# Mutating a minibinder against an EthD family reductase

The target was an EthD family reductase from Actinomycetota.

Target sequence: MAKGVFLAFSNAANDQVHEEYNEWYDNVHMKEVLALPGVISARRFKLANAQIMPGDDAGGRNYLALYEVEVENWEDLARVQQQGFADGNITINTDLLQLDPMVQTMVFEEITAETRG

Starting binder sequence: MSEEKYKEIKENFDKLEKIIEKSGDEDEREIAEKARKLALEDDEDNRKAVEGGLFLLLMLVEGNYIKGELDEEEADEAKKLIKKLLKLIKEQ

Modelled complex:
């Protein structure tokens, strides 16, 4: 078993739908992803109002979904996500989710963990 | 759905699948074929799967462009077709 994180950087489709986008994300989309095999936990974040590099804007993507994952291999995680979209088990609402710039996703394998202690 | 809308959906999928076939990814073709079948069945219960499948195809087209398996013109046309299909599906 390998541990890691699945990250999804995205934005609301326009300035008028942030509240509805976040409500859909929290109450529908995030729960559907959390129900996938290997997904342990989910947290969501909004881009903070200050960055170490002034002007960093996350490529225009104001929101981050972070999922802790534990899988036998990374291809299985990719496959179940793709199947979830194609089967309708993971909902995408293209009236609420910005398509340009497209969501950016990335999976990272954990290599070091340490807790303040 | 109207006969005219059915034909429009079918024609846009035909064009999209032709572009996808050039990139050669078997999984991508299967995703597109399933989305087409579900869209043409005109069943409201299929709406989530069609929208999800089209969204996934949009991501895969961008990936193929980045990998050099589609040129800029092919990728732009595929994205345009997918967005048009998304609009048509939501109008059902």
């Amino acid at each position: 078993m390998a541990k890691g994180v699945f990250l999804a950087f995205s934005n609301a489709a326009n300035d008028q739908v942030h509240e509805e986008y976040n409500e859909w994300y929290d109450n529908v989309h995030m729960k559907e992803v959390l129900a996938l095999p290997g997904v342990i936990s989910a947290r969501r974040f909004k881009l903070a109002n200050a960055q170490i590099m002034p002007g960093d804007d996350a490529g225009g993507r104001n929101y981050l979904a972070l999922y802790e994952v534990e899988v036998e291999n990374w291809e299985d995680l990719a496959r179940v996500q793709q199947q979830g979209f194609a089967d309708g088990n993971i909902t995408i609402n293209t009236d609420l989710l910005q398509l340009d710039p497209m969501v950016q996703t990335m999976v990272f394998e954990e290599i070091t963990a340490e807790t303040r202690g | 759905m109207s006969e005219e809308k059915y034909k429009e959906i079918k024609e846009n999928f035909d064009k999209l699948e032709k572009i996808i076939e050039k990139s050669g990814d078997e999984d991508e073709r299967e995703i597109a074929e399933k989305a087409r079948k579900l869209a043409l069945e005109d069943d409201e219960d299929n709406r989530k799967a069609v929208e999800g499948g089209l969204f996934l195809l949009l991501m895969l087209v961008e990936g193929n462009y980045i990998k050099g398996e589609l040129d800029e013109e092919e990728a732009d046309e595929a994205k345009k077709l997918i967005k048009k299909l998304l609009k048509l599906i939501k109008e059902q």

All structures and binding effects here were a prediction model's plausible guesses, not measurements.

## Step 1: Gly52Asp + Gly53Trp

The binder's Gly52 and Gly53, in helix 3, only grazed target Phe85, with Gly53 also near Ala86. Replacing both was computed to be strongly unfavorable. Asp52 hydrogen-bonded to the target's Ile92 backbone and Trp53 met Ala86, but binder Lys34 and Ala49 lost target Asp87. The larger side chains probably crowded a close approach.

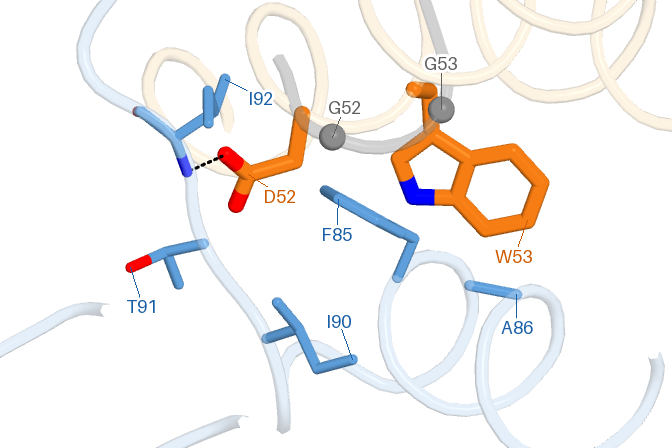
Gly52Asp + Gly53Trp, with old side chains gray, new ones orange, and target residues, including Phe85, Ala86 and Ile92, blue. Here and below, any dashes link polar atoms that lie close in one sampled model; only those that persist from model to model count as bonds in the text.

## Step 2: Leu58Ala + Leu86Phe

Binder Leu58 lay against target Leu99 and Met102, and Leu86, in helix 4, against Thr94. This pair was computed to be favorable and became the running best. Ala58 kept Met102, while Phe86 spanned Thr94 and Leu99. The ring may have taken over covering Leu99, outweighing binder Glu51's lost hydrogen bonds to Thr94, though neither mutation was tested alone.

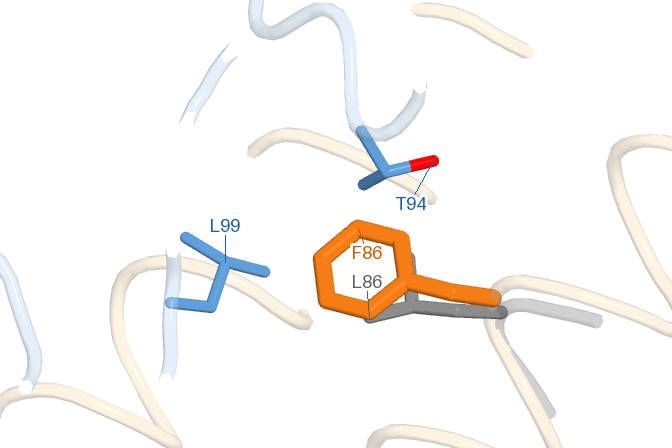
Leu86Phe beside target Thr94 and Leu99.

## Step 3: Gly53Ser + Ala58Ser

Serines replaced binder Gly53, which skimmed target Phe85 and Ala86, and Ala58, which touched Met102. The computed effect was about neutral, so the running best stayed. Both serines kept those contacts, suggesting that small polar side chains fitted here.

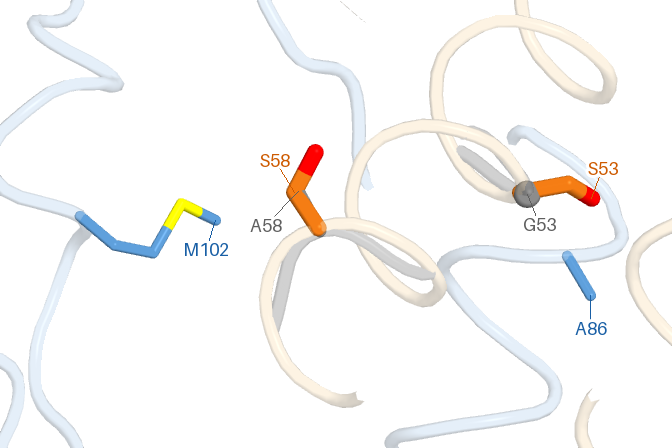
Gly53Ser + Ala58Ser beside target Ala86 and Met102.

## Step 4: Glu51Phe + Gly53Glu + Leu56Asn + Phe86Leu

Binder Glu51 and Gly53 made only glancing contacts, whereas Leu56 rested on target Gln82 and Phe85, and Phe86 on Thr94 and Leu99. Together, the mutations were computed to be very unfavorable. Asn56 hydrogen-bonded to the Gln82 backbone, but Leu86 fell short of Leu99. Glu53 pressed on target Ala86 and the Asp87 contacts vanished, again suggesting crowding.

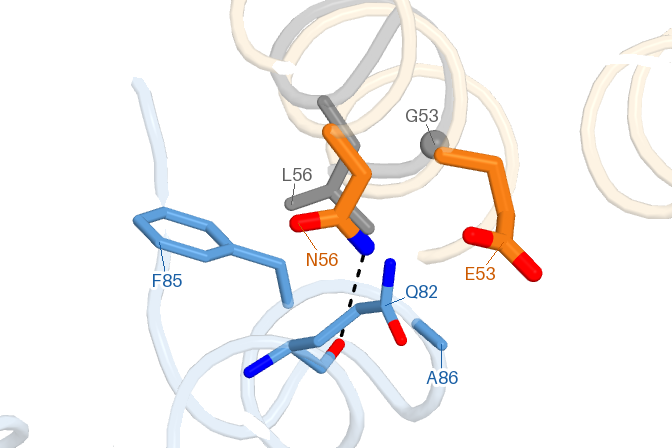
Leu56Asn + Gly53Glu with target Gln82, Phe85 and Ala86.

## Step 5: Gly52Phe + Phe86His

Here phenylalanine replaced the glycine beside target Phe85, and histidine replaced the ring on Thr94 and Leu99. The result was computed to be highly unfavorable. The binder could not be placed reliably, so no contacts explained the loss.

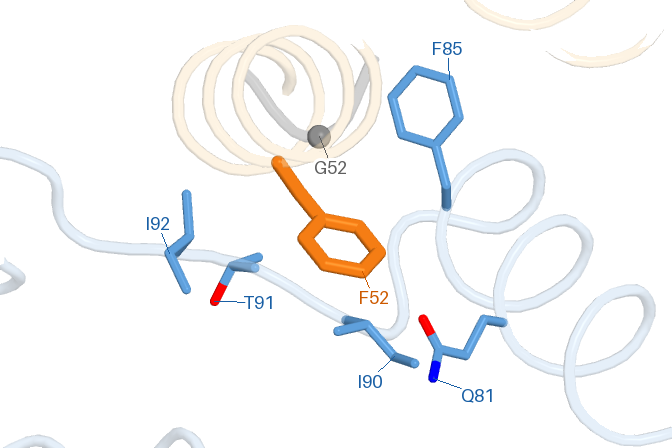
Gly52Phe with target Phe85, Thr91 and Ile92.

## Step 6: Glu51Pro + Phe55Met

Binder Glu51 brushed target Ile92, while Phe55 sat among the hydrophobic Phe85, Ile92, Leu99 and Val103. These mutations were computed to be sharply unfavorable. Pro51 contacted target Ile92 and Thr94, and Met55 traded Leu99 for Met102. Proline may have strained the helix, and flexible methionine may have filled the patch less well than a ring.

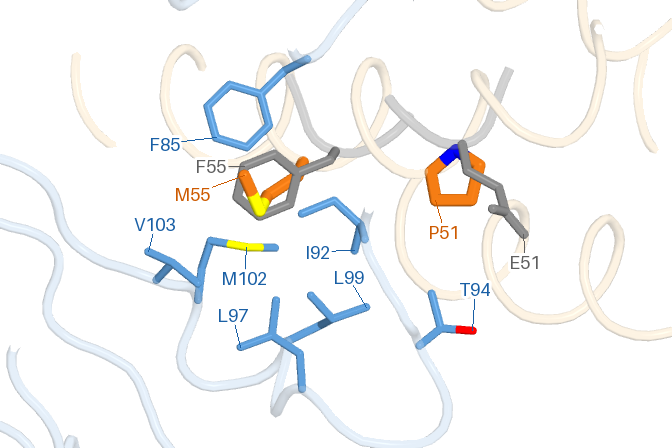
Phe55Met + Glu51Pro with target Phe85, Ile92, Thr94 and Leu99.

## Step 7: Lys34Phe + Phe86Asn

Lys34, in binder helix 2, formed a salt bridge with target Asp87, and Phe86 covered Thr94 and Leu99. Exchanging them was computed to be unfavorable by a wide margin. Phe34 merely grazed target Ala86, and Asn86 hardly reached Thr94. Losing both a charge pair and hydrophobic cover was the likely cost.

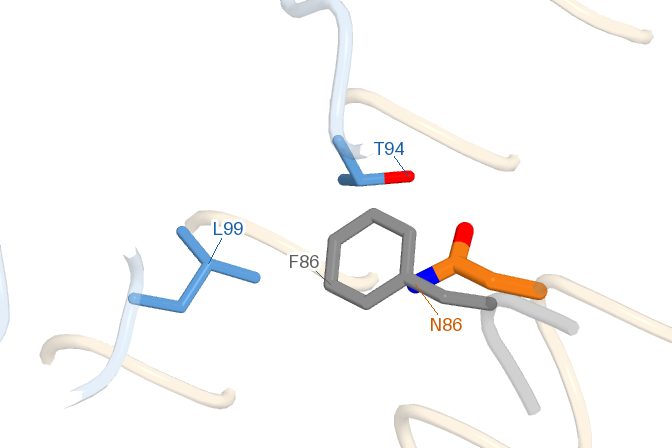
Phe86Asn beside target Thr94 and Leu99.

## Step 8: Glu51Ser + Phe55Trp

This step shortened binder Glu51, near target Ile92, and enlarged Phe55, in the hydrophobic patch. It was computed to be unfavorable. Trp55 added target Leu97 and Met102, but binder Leu56 lost target Phe85. Perhaps the bigger ring gained its contacts by displacing its neighbor.

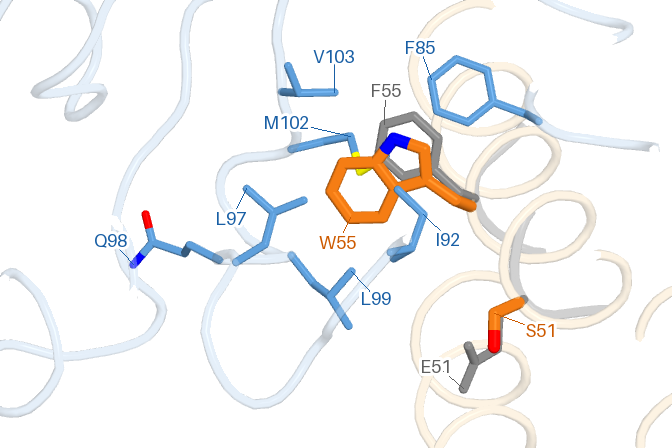
Phe55Trp + Glu51Ser with target Phe85, Ile92, Leu97 and Met102.

## Step 9: Glu51Gln + Phe86Ile

Glutamine removed the binder's charge near target Ile92, and isoleucine replaced the ring on Thr94 and Leu99. The computed outcome was strongly unfavorable. Gln51 stayed peripheral, while Ile86 kept only Thr94. As with leucine, a hydrophobic side chain without phenylalanine's reach seemed insufficient.

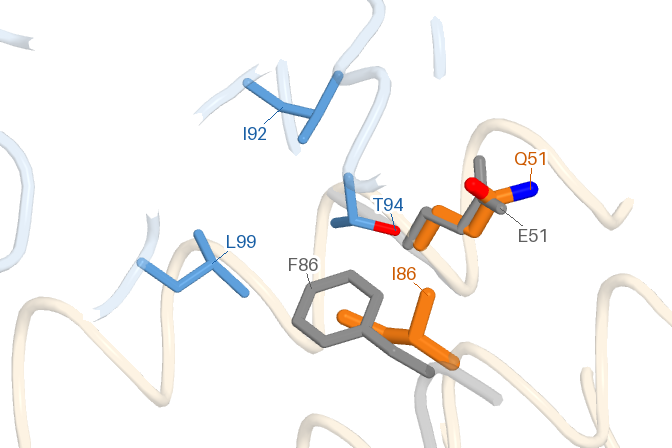
Phe86Ile + Glu51Gln with target Ile92, Thr94 and Leu99.

## Step 10: Gly53Tyr + Glu62Phe

Binder Gly53 lay near target Phe85 and Ala86, and Glu62 against Met102. Making both aromatic was computed to be very unfavorable. Phe62 added target Gln104 and Tyr53 leaned on Ala86, but contacts with target Asp87 and Gly88 disappeared. Bulk at position 53 again seemed to push that stretch away.

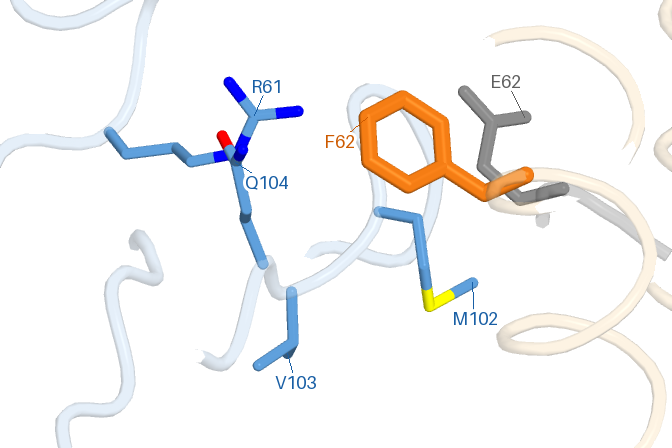
Glu62Phe beside target Met102 and Gln104.

## Step 11: Gly53Ser + Leu60Trp

Binder Gly53 lightly touched target Phe85 and Ala86, while Leu60 had no lasting partner. The combination was computed to be favorable and became the running best. Ser53 kept its light contacts, Trp60 reached target Gln82, and binder Phe55 gained Met102. Since Ser53 had earlier appeared in a neutral pair, tryptophan's broad ring was the likelier contributor, though it was not isolated.

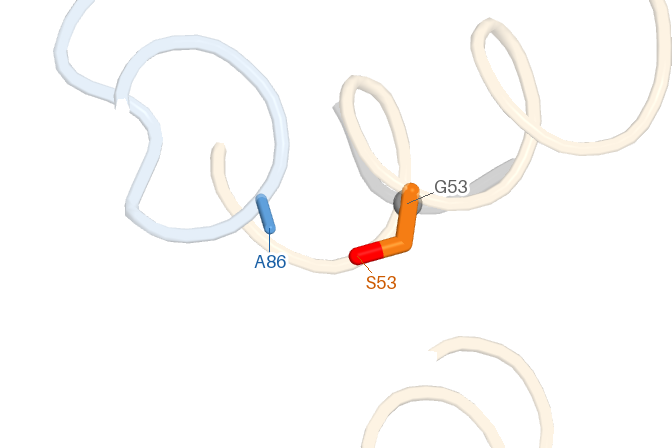
Gly53Ser beside target Ala86.

## Step 12: Lys48Leu + Gly52Ile + Phe55Ile + Phe86Tyr

Binder Lys48 lay along target Gly88 and Thr91, Gly52 bordered Phe85, Phe55 filled the hydrophobic patch, and Phe86 covered Thr94 and Leu99. Changing all four was computed to be highly unfavorable. No dependable bound arrangement emerged, leaving the cause unresolved.

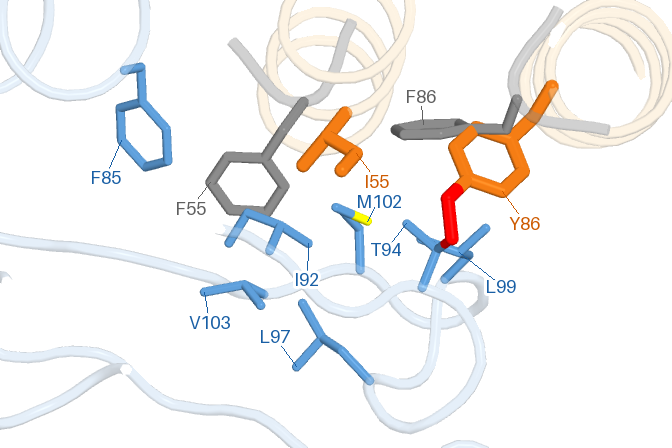
Phe55Ile + Phe86Tyr with target Phe85, Ile92, Thr94 and Leu99.

## Step 13: Asp27Thr + Lys34Arg + Asp42Gly + Glu44Pro

None of these binder residues, including Lys34 by now, held a steady target contact. The set was computed to be favorable and was carried forward as the running best. Arg34 formed a salt bridge with target Asp87 and a hydrogen bond to the Ala86 backbone. Thr27 grazed target Gln82, while Gly42 and Pro44 stayed out of contact. Arginine's several hydrogen-bond donors offered one explanation, but removing three negative charges could also have mattered.

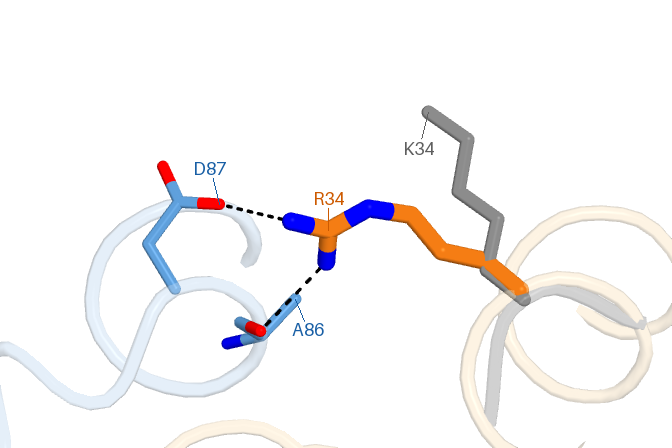
Lys34Arg beside target Ala86 and Asp87.

## Step 14: Arg34Gln + Met59Ala

Binder Arg34 held target Ala86 and Asp87, and Met59 lay across Met102 and Thr105. Shortening both was computed to be unfavorable. Gln34 lost the salt bridge and hydrogen bond, and Ala59 retained only Met102. The missing charge, the shorter reach, or both probably accounted for it.

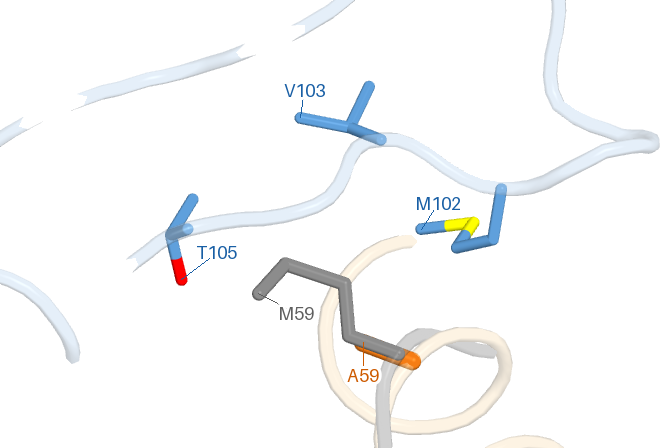
Met59Ala with target Met102, Val103 and Thr105.

## Step 15: Ile31Leu + Leu56Tyr

Binder Ile31 skimmed target Ala86, and Leu56 rested on Gln82 and Phe85. The computation rated this step unfavorable. Leu31 changed little, but Tyr56 lost Phe85 and binder Trp60 lost Gln82. Tyrosine may have been too large for that shared space.

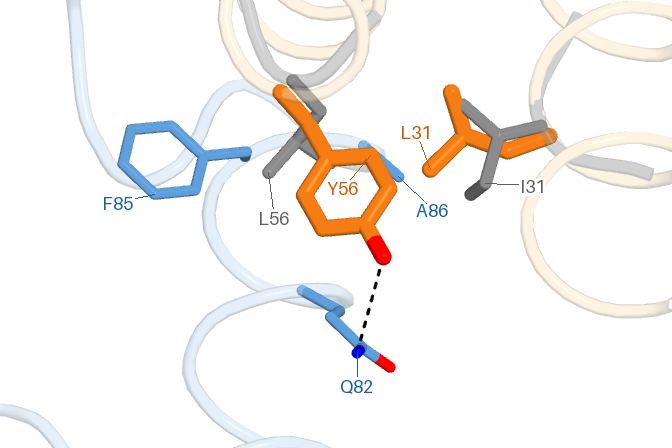
Leu56Tyr + Ile31Leu with target Gln82, Phe85 and Ala86.

## Step 16: Ser53Tyr + Glu62Met

Binder Ser53 bordered target Phe85 and Ala86, and Glu62 touched Met102. Their replacement was computed to be strongly unfavorable. Met62 kept the same partner, while Tyr53 pressed on Ala86 and binder Arg34 lost both polar contacts. Every residue larger than serine tried at position 53 had accompanied a broken Asp87 salt bridge, which supported the crowding explanation.

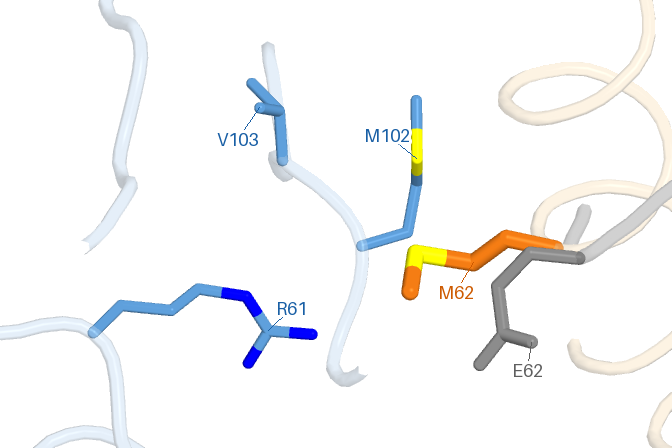
Glu62Met with target Arg61, Met102 and Val103.

## Step 17: Ala49Leu + Met59Leu

Binder Ala49 sat against target Asp87, and Met59 against Met102 and Thr105. Two leucines here were computed to be unfavorable. Leu49 kept Asp87, Leu59 exchanged target Thr105 for Val103, and binder Lys48 lost target Gly88. The branched side chains may have fitted less well.

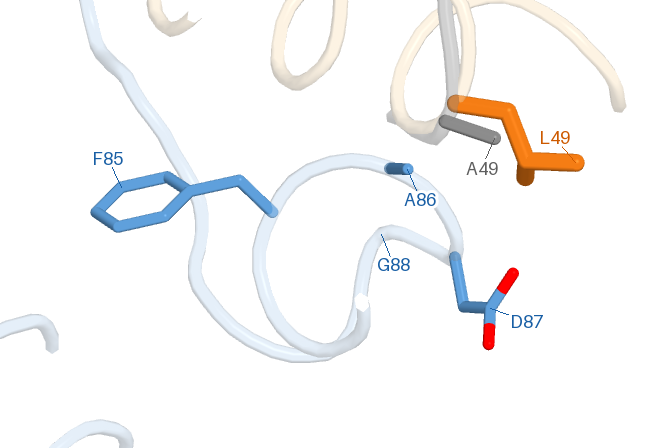
Ala49Leu beside target Ala86, Asp87 and Gly88.

## The mutations carried forward

The best design came from step 13 and was computed to be far more favorable than the start, with a confidently predicted interface. It carried Asp27Thr + Lys34Arg + Asp42Gly + Glu44Pro + Gly53Ser + Leu58Ala + Leu60Trp + Leu86Phe.

Final binder sequence: MSEEKYKEIKENFDKLEKIIEKSGDETEREIAERARKLALEGDPDNRKAVEGSLFLLAMWVEGNYIKGELDEEEADEAKKLIKKLFKLIKEQ

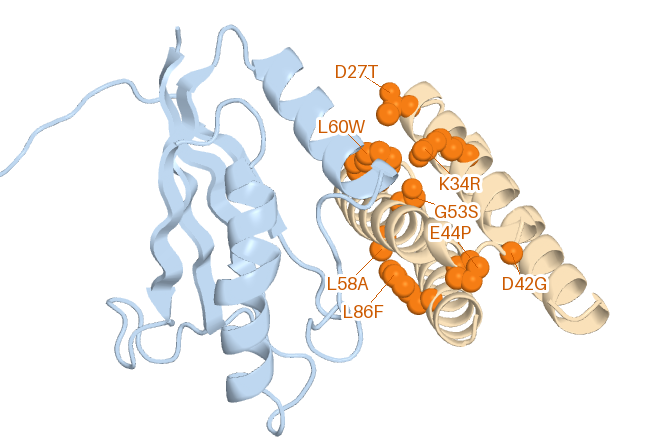
The final complex, with the target pale blue, the binder pale orange, and mutated side chains as orange spheres.

## What this target wanted

Because mutations always came in groups, each positional preference remained an inference. The predictions favored a hydrophobic center, with binder Phe55 on target Phe85, Ile92, Leu99, Met102 and Val103, and binder Phe86 spanning target Thr94 and Leu99. Around it, they favored medium-sized Leu56 and broad Trp60 against target Gln82, and small Ala58 and long, flexible Met59 against target Met102.

At the rim, they favored positive side chains, with binder Arg34 pairing with target Asp87. Binder Lys90, never varied, paired with target Asp95, and binder Lys48 lay along target Gly88 and Thr91.

The predictions also favored small residues where helix 3 approached the target: alanine at 49, glycine at 52, and glycine or serine at 53. They argued against adding bulk there, replacing Phe55 or Phe86, or removing the charge at position 34, even when new contacts appeared in exchange.